The target is a DUF4440 domain-containing protein from Fulvivirga, and the sequence shown may be just one domain of it.

Target sequence: MKFIFLTLFAFSAAAYAQDVPEEEIKRQNRLMEEAFNRGDLRAVAEFYLDNAYLLSPAGKVVTERENIDAYWTGIQNPVKWELEVIEVSQSEKAVYENEYWKALKNKPPDWRAAGIDIGTNSNLVYQLGNSRLTVRANDTEHTSEVDFILVWKYTEDGYKILIDTYTWQ

Starting binder, a 71-residue minibinder: GVQELVKQSKALVAKSNDALAKKSGTPKEYGSAWLEAHELHDQLRKSGDETPEVMETIAGLEMLIFDLLRA

The predicted pose of the binder on its target:
Amino acid sequence: MKFIFLTLFAFSAAAYAQDVPEEEIKRQNRLMEEAFNRGDLRAVAEFYLDNAYLLSPAGKVVTERENIDAYWTGIQNPVKWELEVIEVSQSEKAVYENEYWKALKNKPPDWRAAGIDIGTNSNLVYQLGNSRLTVRANDTEHTSEVDFILVWKYTEDGYKILIDTYTWQ
Amino acid sequence: GVQELVKQSKALVAKSNDALAKKSGTPKEYGSAWLEAHELHDQLRKSGDETPEVMETIAGLEMLIFDLLRA
């Protein structure tokens, strides 16, 4: 009995340490989808830190609470958002070594090239993902597909987005 | 070809930016421009052309898509 318990504890501890951020990031992605799908774009914006950075492939950088709020709340006619987790890691290097990342023809902008320094402390989690975001324009649904990196920071309020960088597929 | 797509894209961007600046577009006009910008953007990206003019045109379309979504 104790040997079985010790084996399960050792296996669970190792698996738990590697999987906990991924499960929580997936939960955050589902909550973001749910907020977008009900049209609560302010709730979407609240997943971002006040000083988060959104980097578009055209080099546009959106930062500060008011601008991040306007970025989301200004979206007309939200229909559906589908977020995929491809990789979650506390190691940024693991994202860049992921085969999906290496195969991308176009890569999300590097925040360091934009002069943004976020550090590398242990409260950061890196998500590589794919996003399909659907809006309605003139009775036509259009889905934009992007590949992205989100850098999540663990805070007293849980995980919040510090970096959102994306490019179109 | 690619040069025709560039020409169409520049015309769309110029017309749409003028309408946005003057607040002269209707919601239907902005929606149509947004859909067209996406189509041109997709075709230019799929062309694989990485010349400076094409990349600049792609960037212009991306900025327009951003602005029209919130118009």

The site combines strand residues of the target (K60, V62, V135, A137, T140, H142, S144, W168) with a helix (A70, Y71, G74) and nearby loops (P57, A58, I75, Q76, N138, Q169). The binder faces it with helices 2 and 3. All structures and effects on binding described here are computed, and none is measured in the laboratory.

## Round 1: L35I

What does L35I, in helix 2, do to the starting design? It is expected to reduce affinity. The binder's L35 rests against the target's A137, T140 and H142, whereas isoleucine keeps only A137. Branching closer to the backbone probably leaves it the wrong shape to span this patch.

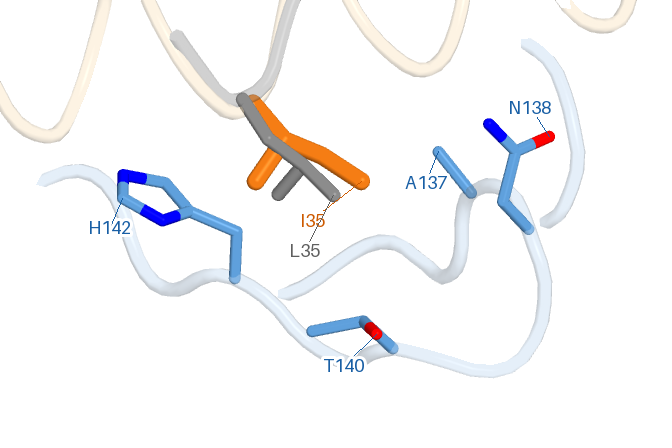
The L35I swap near A137, T140 and H142, with the old side chain gray, the new one orange and target residues blue. In every panel, a dashed line is a polar contact in that particular model; a bond that most other predictions lack is treated as absent in the text.

## Round 2: R45K

Can lysine stand in for R45 of helix 2? Predicted affinity decreases with R45K. Arginine grazes the target's W168 and Q169, and lysine grazes N106 and W168. The charge is unchanged, so arginine's flat guanidinium group may matter, though such faint contacts explain little.

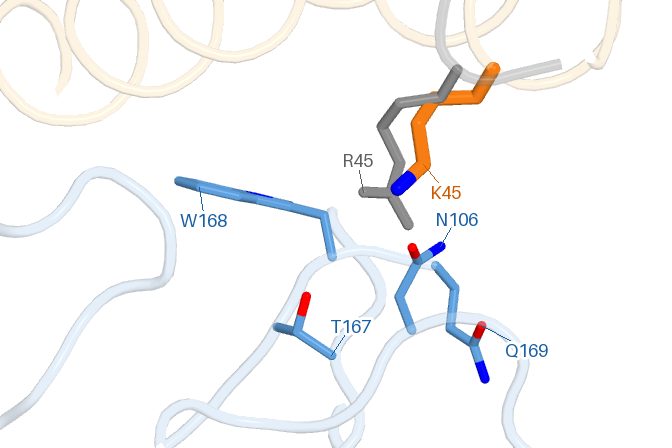
R45K beside the target's N106, W168 and Q169.

## Round 3: R70W

How does the binder fare with R70W in helix 3? Predicted affinity falls sharply. R70 lies along the target's Y71 and G74 and hydrogen bonds to the backbone of Y71. The variant cannot be placed reliably, but a rigid indole seems a poor substitute for a flexible chain with a polar tip.

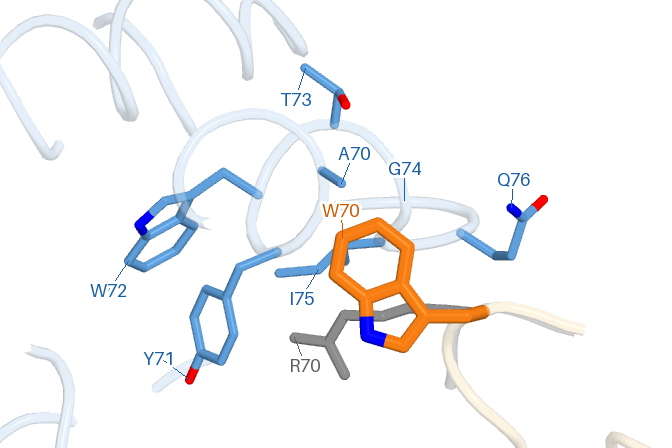
R70W laid onto the earlier pose, near the target's Y71, G74 and I75.

## Round 4: E62L

What happens when E62L puts leucine into helix 3? This swap is expected to reduce affinity greatly. The binder's E62 sits against the target's W168, and with leucine no dependable binding arrangement emerges. A hydrophobic residue might seem a natural partner for tryptophan, so the contacts leave this loss unexplained.

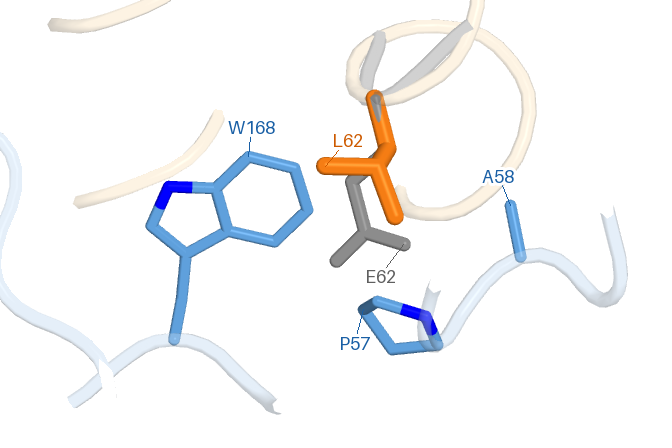
E62L overlaid on the earlier pose, with the target's P57, A58 and W168.

## Round 5: H38N

What comes of H38N in helix 2? Predicted affinity increases greatly. Histidine simply leans on the target's H142, while asparagine keeps that contact and adds a hydrogen bond to it. The binder's E62 also gains contact with the target's P57. A compact amide probably fits beside H142 more easily than a second ring does. This variant becomes the current lead.

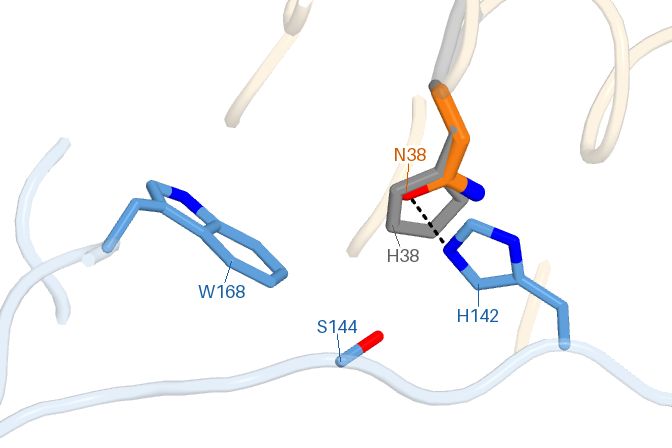
H38N next to the target's H142, S144 and W168.

## Round 6: E62W and R70Y

How does helix 3 take two aromatic swaps, E62W and R70Y? Together they are expected to reduce affinity severely. In the current lead, E62 meets the target's P57 and W168, and R70 touches Y71, G74 and I75 while bonding to the Y71 backbone. The variant's placement is uncertain. Both positions have already fared badly in single swaps, so either could be responsible.

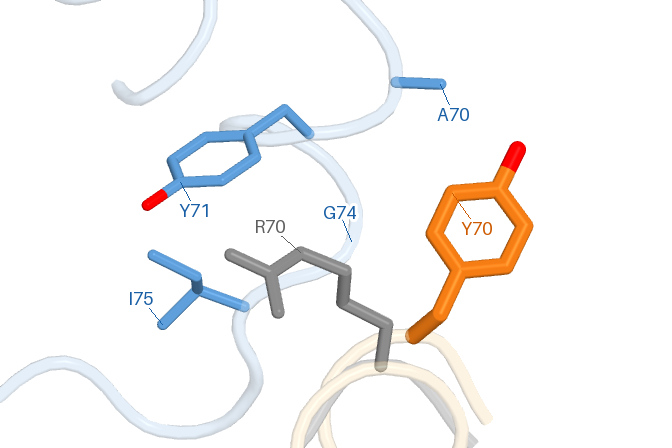
R70Y with the target's A70, Y71, G74 and I75.

## Round 7: G31H and L69H

What follows from G31H in helix 2 with L69H in helix 3? Predicted affinity drops steeply. The binder's G31 skims the target's A137 and N138, while L69 nestles against I75 and V135 and shares a backbone hydrogen bond with Q76. No trustworthy pose is found for the pair. Crowding at 31 and polarity at 69 are both plausible causes.

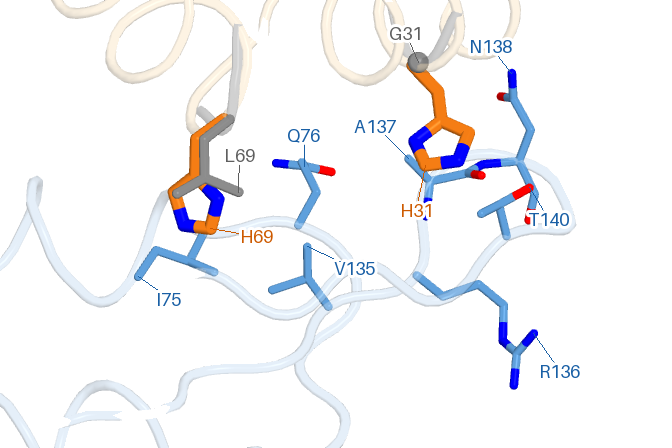
G31H and L69H laid onto the earlier pose, near the target's I75, Q76, V135, A137 and N138.

## Round 8: E50F

Does E50F, in a binder loop, make a difference? It is expected to reduce affinity substantially. Glutamate only brushes the target's K105, and phenylalanine finds no lasting partner. Lost charge attraction or an altered loop could contribute, but the contacts do not account for so large an effect.

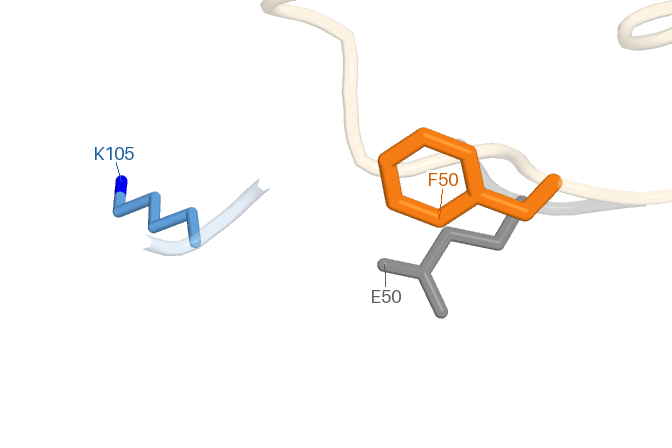
E50F and the target's K105.

## Round 9: S9A and M63L

What do S9A in helix 1 and M63L in helix 3 do together? They are expected to enhance affinity. Binder position 9 has no regular contact with the target either way, and L63 touches the target's A58 and K60 just as methionine does. Alanine favors helices and leucine is less flexible than methionine, so either might steady the binder, but the contacts show no cause. Both swaps join H38N in the current lead.

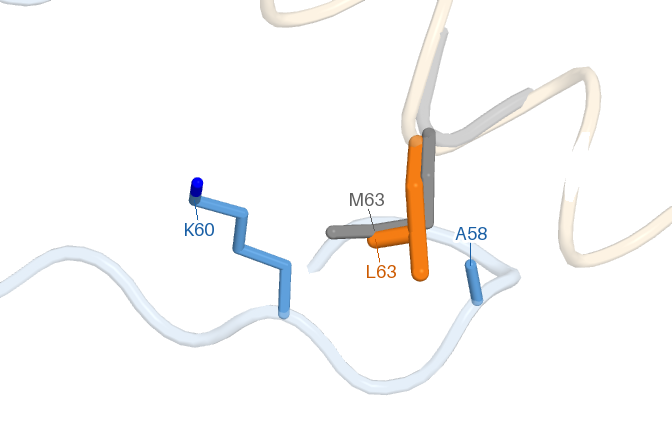
M63L against the target's A58 and K60.

## Round 10: W34Y

And if W34Y changes the ring at position 34 of helix 2? Predicted affinity increases. Tyrosine covers the same target residues as tryptophan: V135, A137 and H142. Meanwhile, the binder's N38 loses its hydrogen bond to H142, and its D67 loses a salt bridge to the target's K60. The smaller ring may sit more comfortably, although the contacts alone would not suggest a gain. W34Y is carried forward.

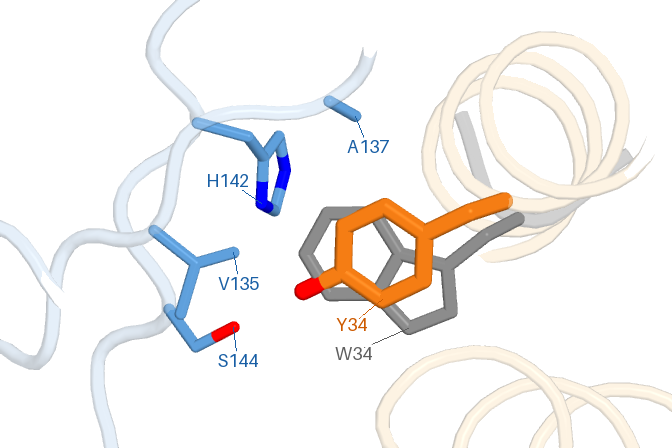
W34Y among the target's V135, A137 and H142.

## Round 11: R45L and L69Y

Where does combining R45L with L69Y take the design? Predicted affinity decreases sharply. In the current lead, R45 lies against the target's W168 and hydrogen bonds to the backbone of Q169, but leucine makes no stable contact. The binder adopts a different pose, in which Y69 gives up V135 and Q76, touches Y71, G74 and I75, and hydrogen bonds with K60 and the backbones of A70 and Y71. These new bonds apparently do not compensate, and the two swaps cannot be separated.

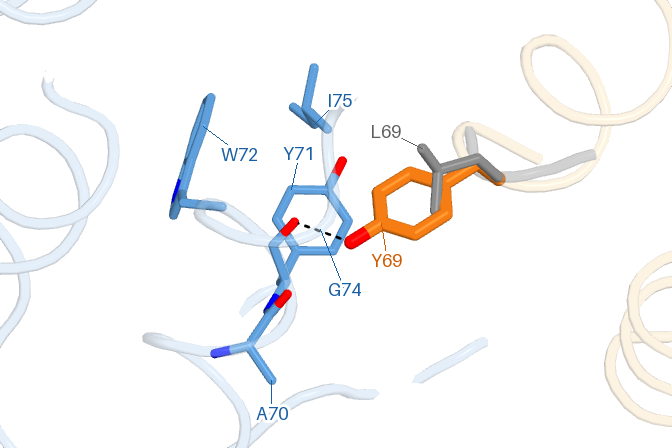
L69Y near the target's A70, Y71, G74 and I75, with the old binder laid onto the new pose.

## Round 12: G31L

What is the effect of G31L alone? A large decrease in affinity is predicted. Glycine sits lightly against the target's A137 and N138, whereas with leucine the binder docks differently and position 31 has no consistent partner. The original pose probably leaves too little room for this side chain.

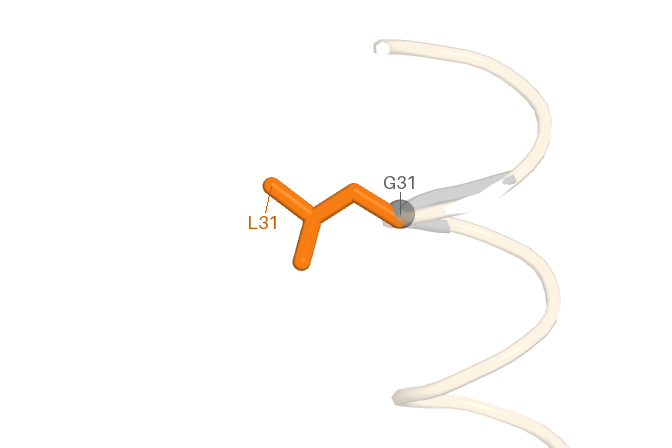
G31L with the old binder laid onto the new pose, and no target residue close enough to be drawn.

## Round 13: R45M and I65W

How do R45M and I65W, in helices 2 and 3, work as a pair? They are expected to reduce affinity greatly. Both binder positions border the target's W168, I65 only faintly, and the variant has no convincing pose. Methionine cannot donate arginine's hydrogen bond to Q169, and tryptophan may crowd W168, so either could be at fault.

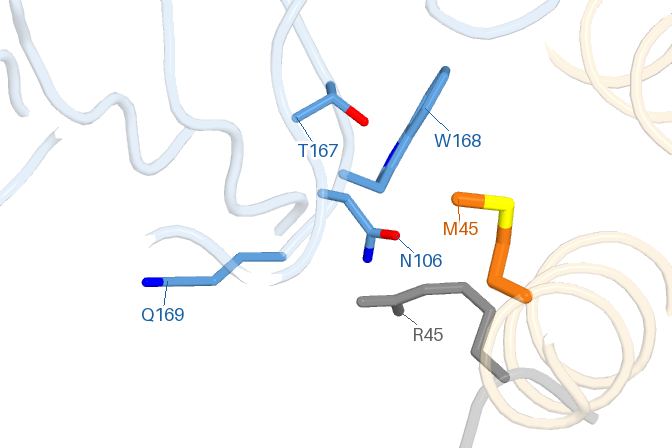
R45M near the target's N106, W168 and Q169.

## Round 14: L69I

Does L69I matter in helix 3? Predicted affinity is essentially unchanged. Isoleucine preserves the contacts with the target's I75 and V135 and the backbone hydrogen bond with Q76. Unlike position 35, this spot seems to accept either shape of aliphatic side chain. The current lead keeps leucine.

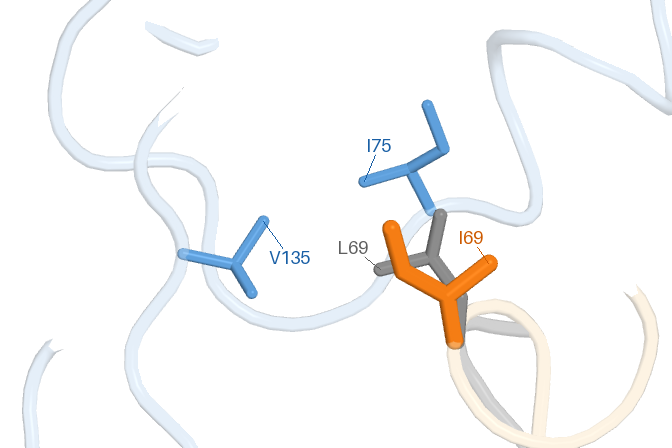
L69I against the target's I75 and V135.

## Round 15: N38Y

What does N38Y bring to helix 2? It is expected to reduce affinity. Asparagine touches the target's H142, while tyrosine also reaches S144 and W168 and hydrogen bonds to the latter. More contact is therefore no guarantee of a gain. Since asparagine outperforms both histidine and tyrosine, its small size is a likely advantage.

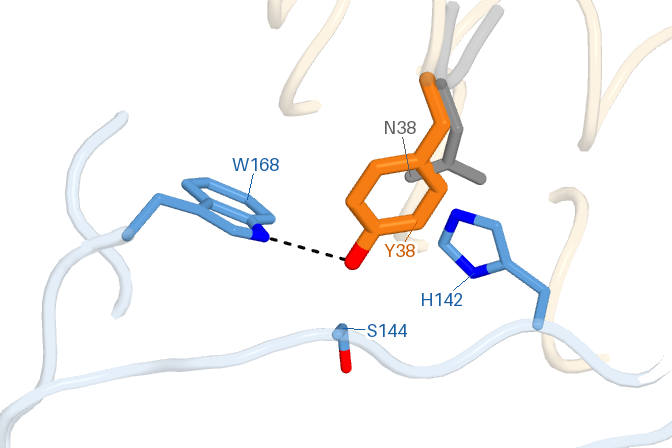
N38Y beside the target's H142, S144 and W168.

## Round 16: G31I

How does position 31 respond to G31I? Predicted affinity falls a long way. Isoleucine presses more firmly than glycine on the target's A137 and N138, and the binder's Y34 gains a hydrogen bond to H142. However, the binder's K28 backbone and S32 both lose their hydrogen bonds to N138. The added bulk probably holds helix 2 away from that loop, in keeping with the other swaps at 31.

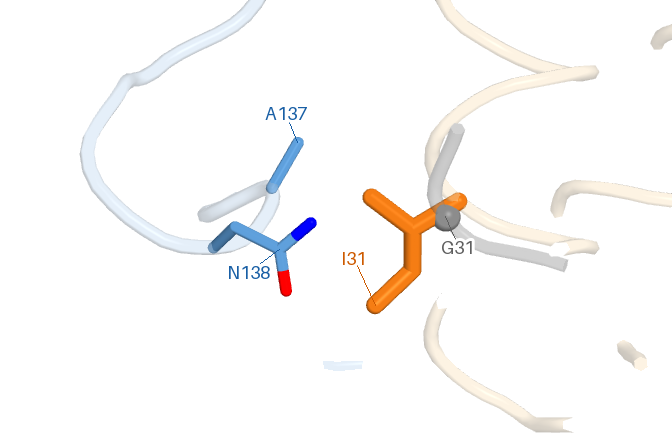
G31I next to the target's A137 and N138.

## Round 17: Y34F

What changes when Y34F removes a hydroxyl from helix 2? Affinity is expected to stay about the same. Phenylalanine retains the target's V135 and H142 but loses A137, and the binder's N38 regains its hydrogen bond to H142. The six-membered ring appears to matter more than the hydroxyl. Tyrosine stays in the current lead.

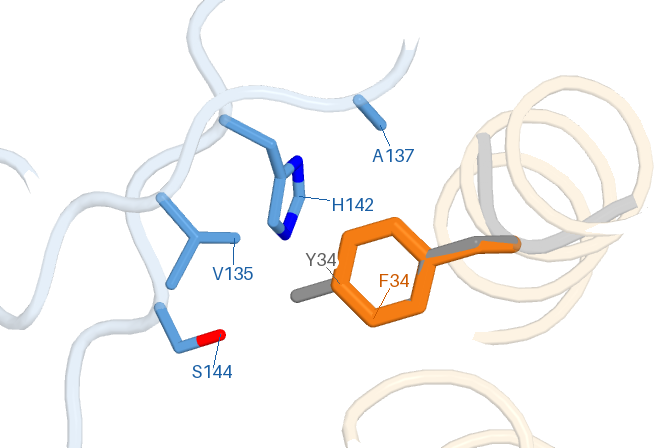
Y34F with the target's V135, A137 and H142.

## Round 18: R45Y and R70L

What results from replacing two arginines through R45Y and R70L? The pair is expected to reduce affinity strongly. Y45 touches the target's N106, W168 and Q169 and hydrogen bonds with K105, N106 and the W168 backbone, in place of arginine's bond to Q169. L70 still lies along Y71, G74 and I75 but cannot bond to the Y71 backbone. The lost bonds or lost positive charges may outweigh the new contacts, with neither swap isolated.

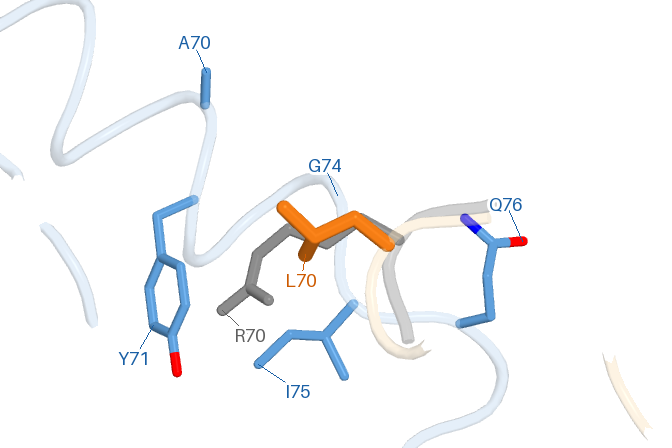
R70L alongside the target's Y71, G74 and I75.

## Round 19: E62R and F66A

How does the design respond to E62R and F66A in helix 3? Predicted affinity decreases greatly. In the current lead, E62 meets the target's W168 and F66 spans K60, V62 and Y71. The variant cannot be positioned with confidence. Reversing a charge and removing a broad aromatic contact could each explain this.

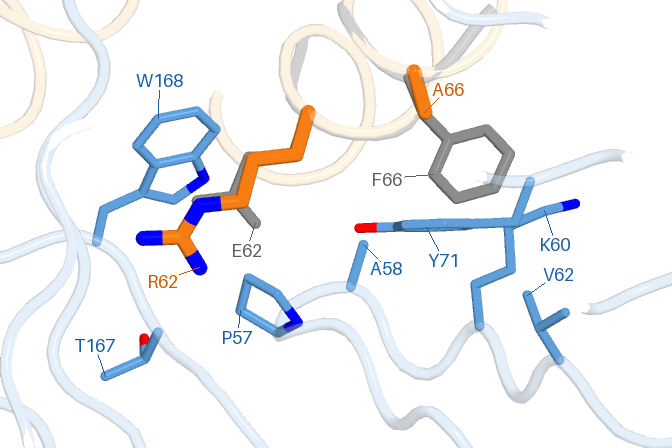
E62R and F66A laid onto the earlier pose, near the target's K60, V62, Y71 and W168.

## What this target asks of a binder

The best design carries S9A, W34Y, H38N and M63L. Its interface is modelled with confidence, and its predicted affinity is far above that of the starting binder.

Final sequence: GVQELVKQAKALVAKSNDALAKKSGTPKEYGSAYLEANELHDQLRKSGDETPEVMETIAGLELLIFDLLRA

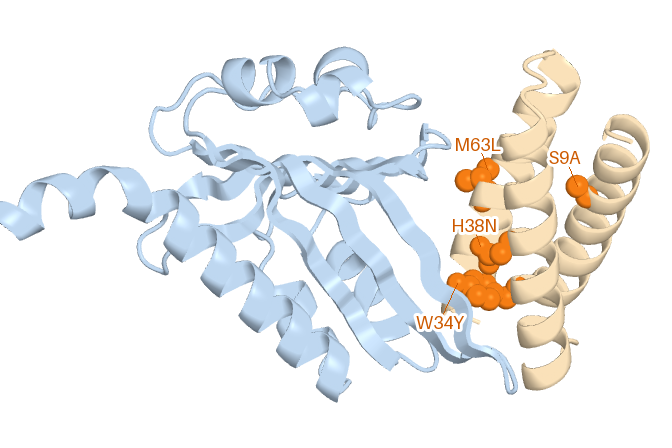
The whole final complex, with the target pale blue, the binder pale orange and side chains that differ from the start as orange spheres.

On binder helix 2, the predictions favor a close fit to the target's strands and N138 loop. That means glycine at 31, leaving K28 and S32 able to bond with N138, tyrosine or phenylalanine at 34, leucine at 35 and a compact asparagine at 38 beside H142. H41 and R45 meet the target's W168, with arginine preferred to lysine at 45.

On helix 3, they favor keeping glutamate at 62 by W168, leucine or isoleucine at 69 against I75 and V135, and arginine at 70 to reach the Y71 backbone. F66 covers the target's K60, V62 and Y71, though it is never changed alone. L63, against A58 and K60, is supported only together with A9.

The predictions argue against bulk at binder position 31, isoleucine at 35, rings at 38, and the hydrophobic swaps E50F, E62L and R70W. Extra contacts or hydrogen bonds are an unreliable guide here, and the designs predicted to bind best use modest side-chain changes that preserve the existing fit.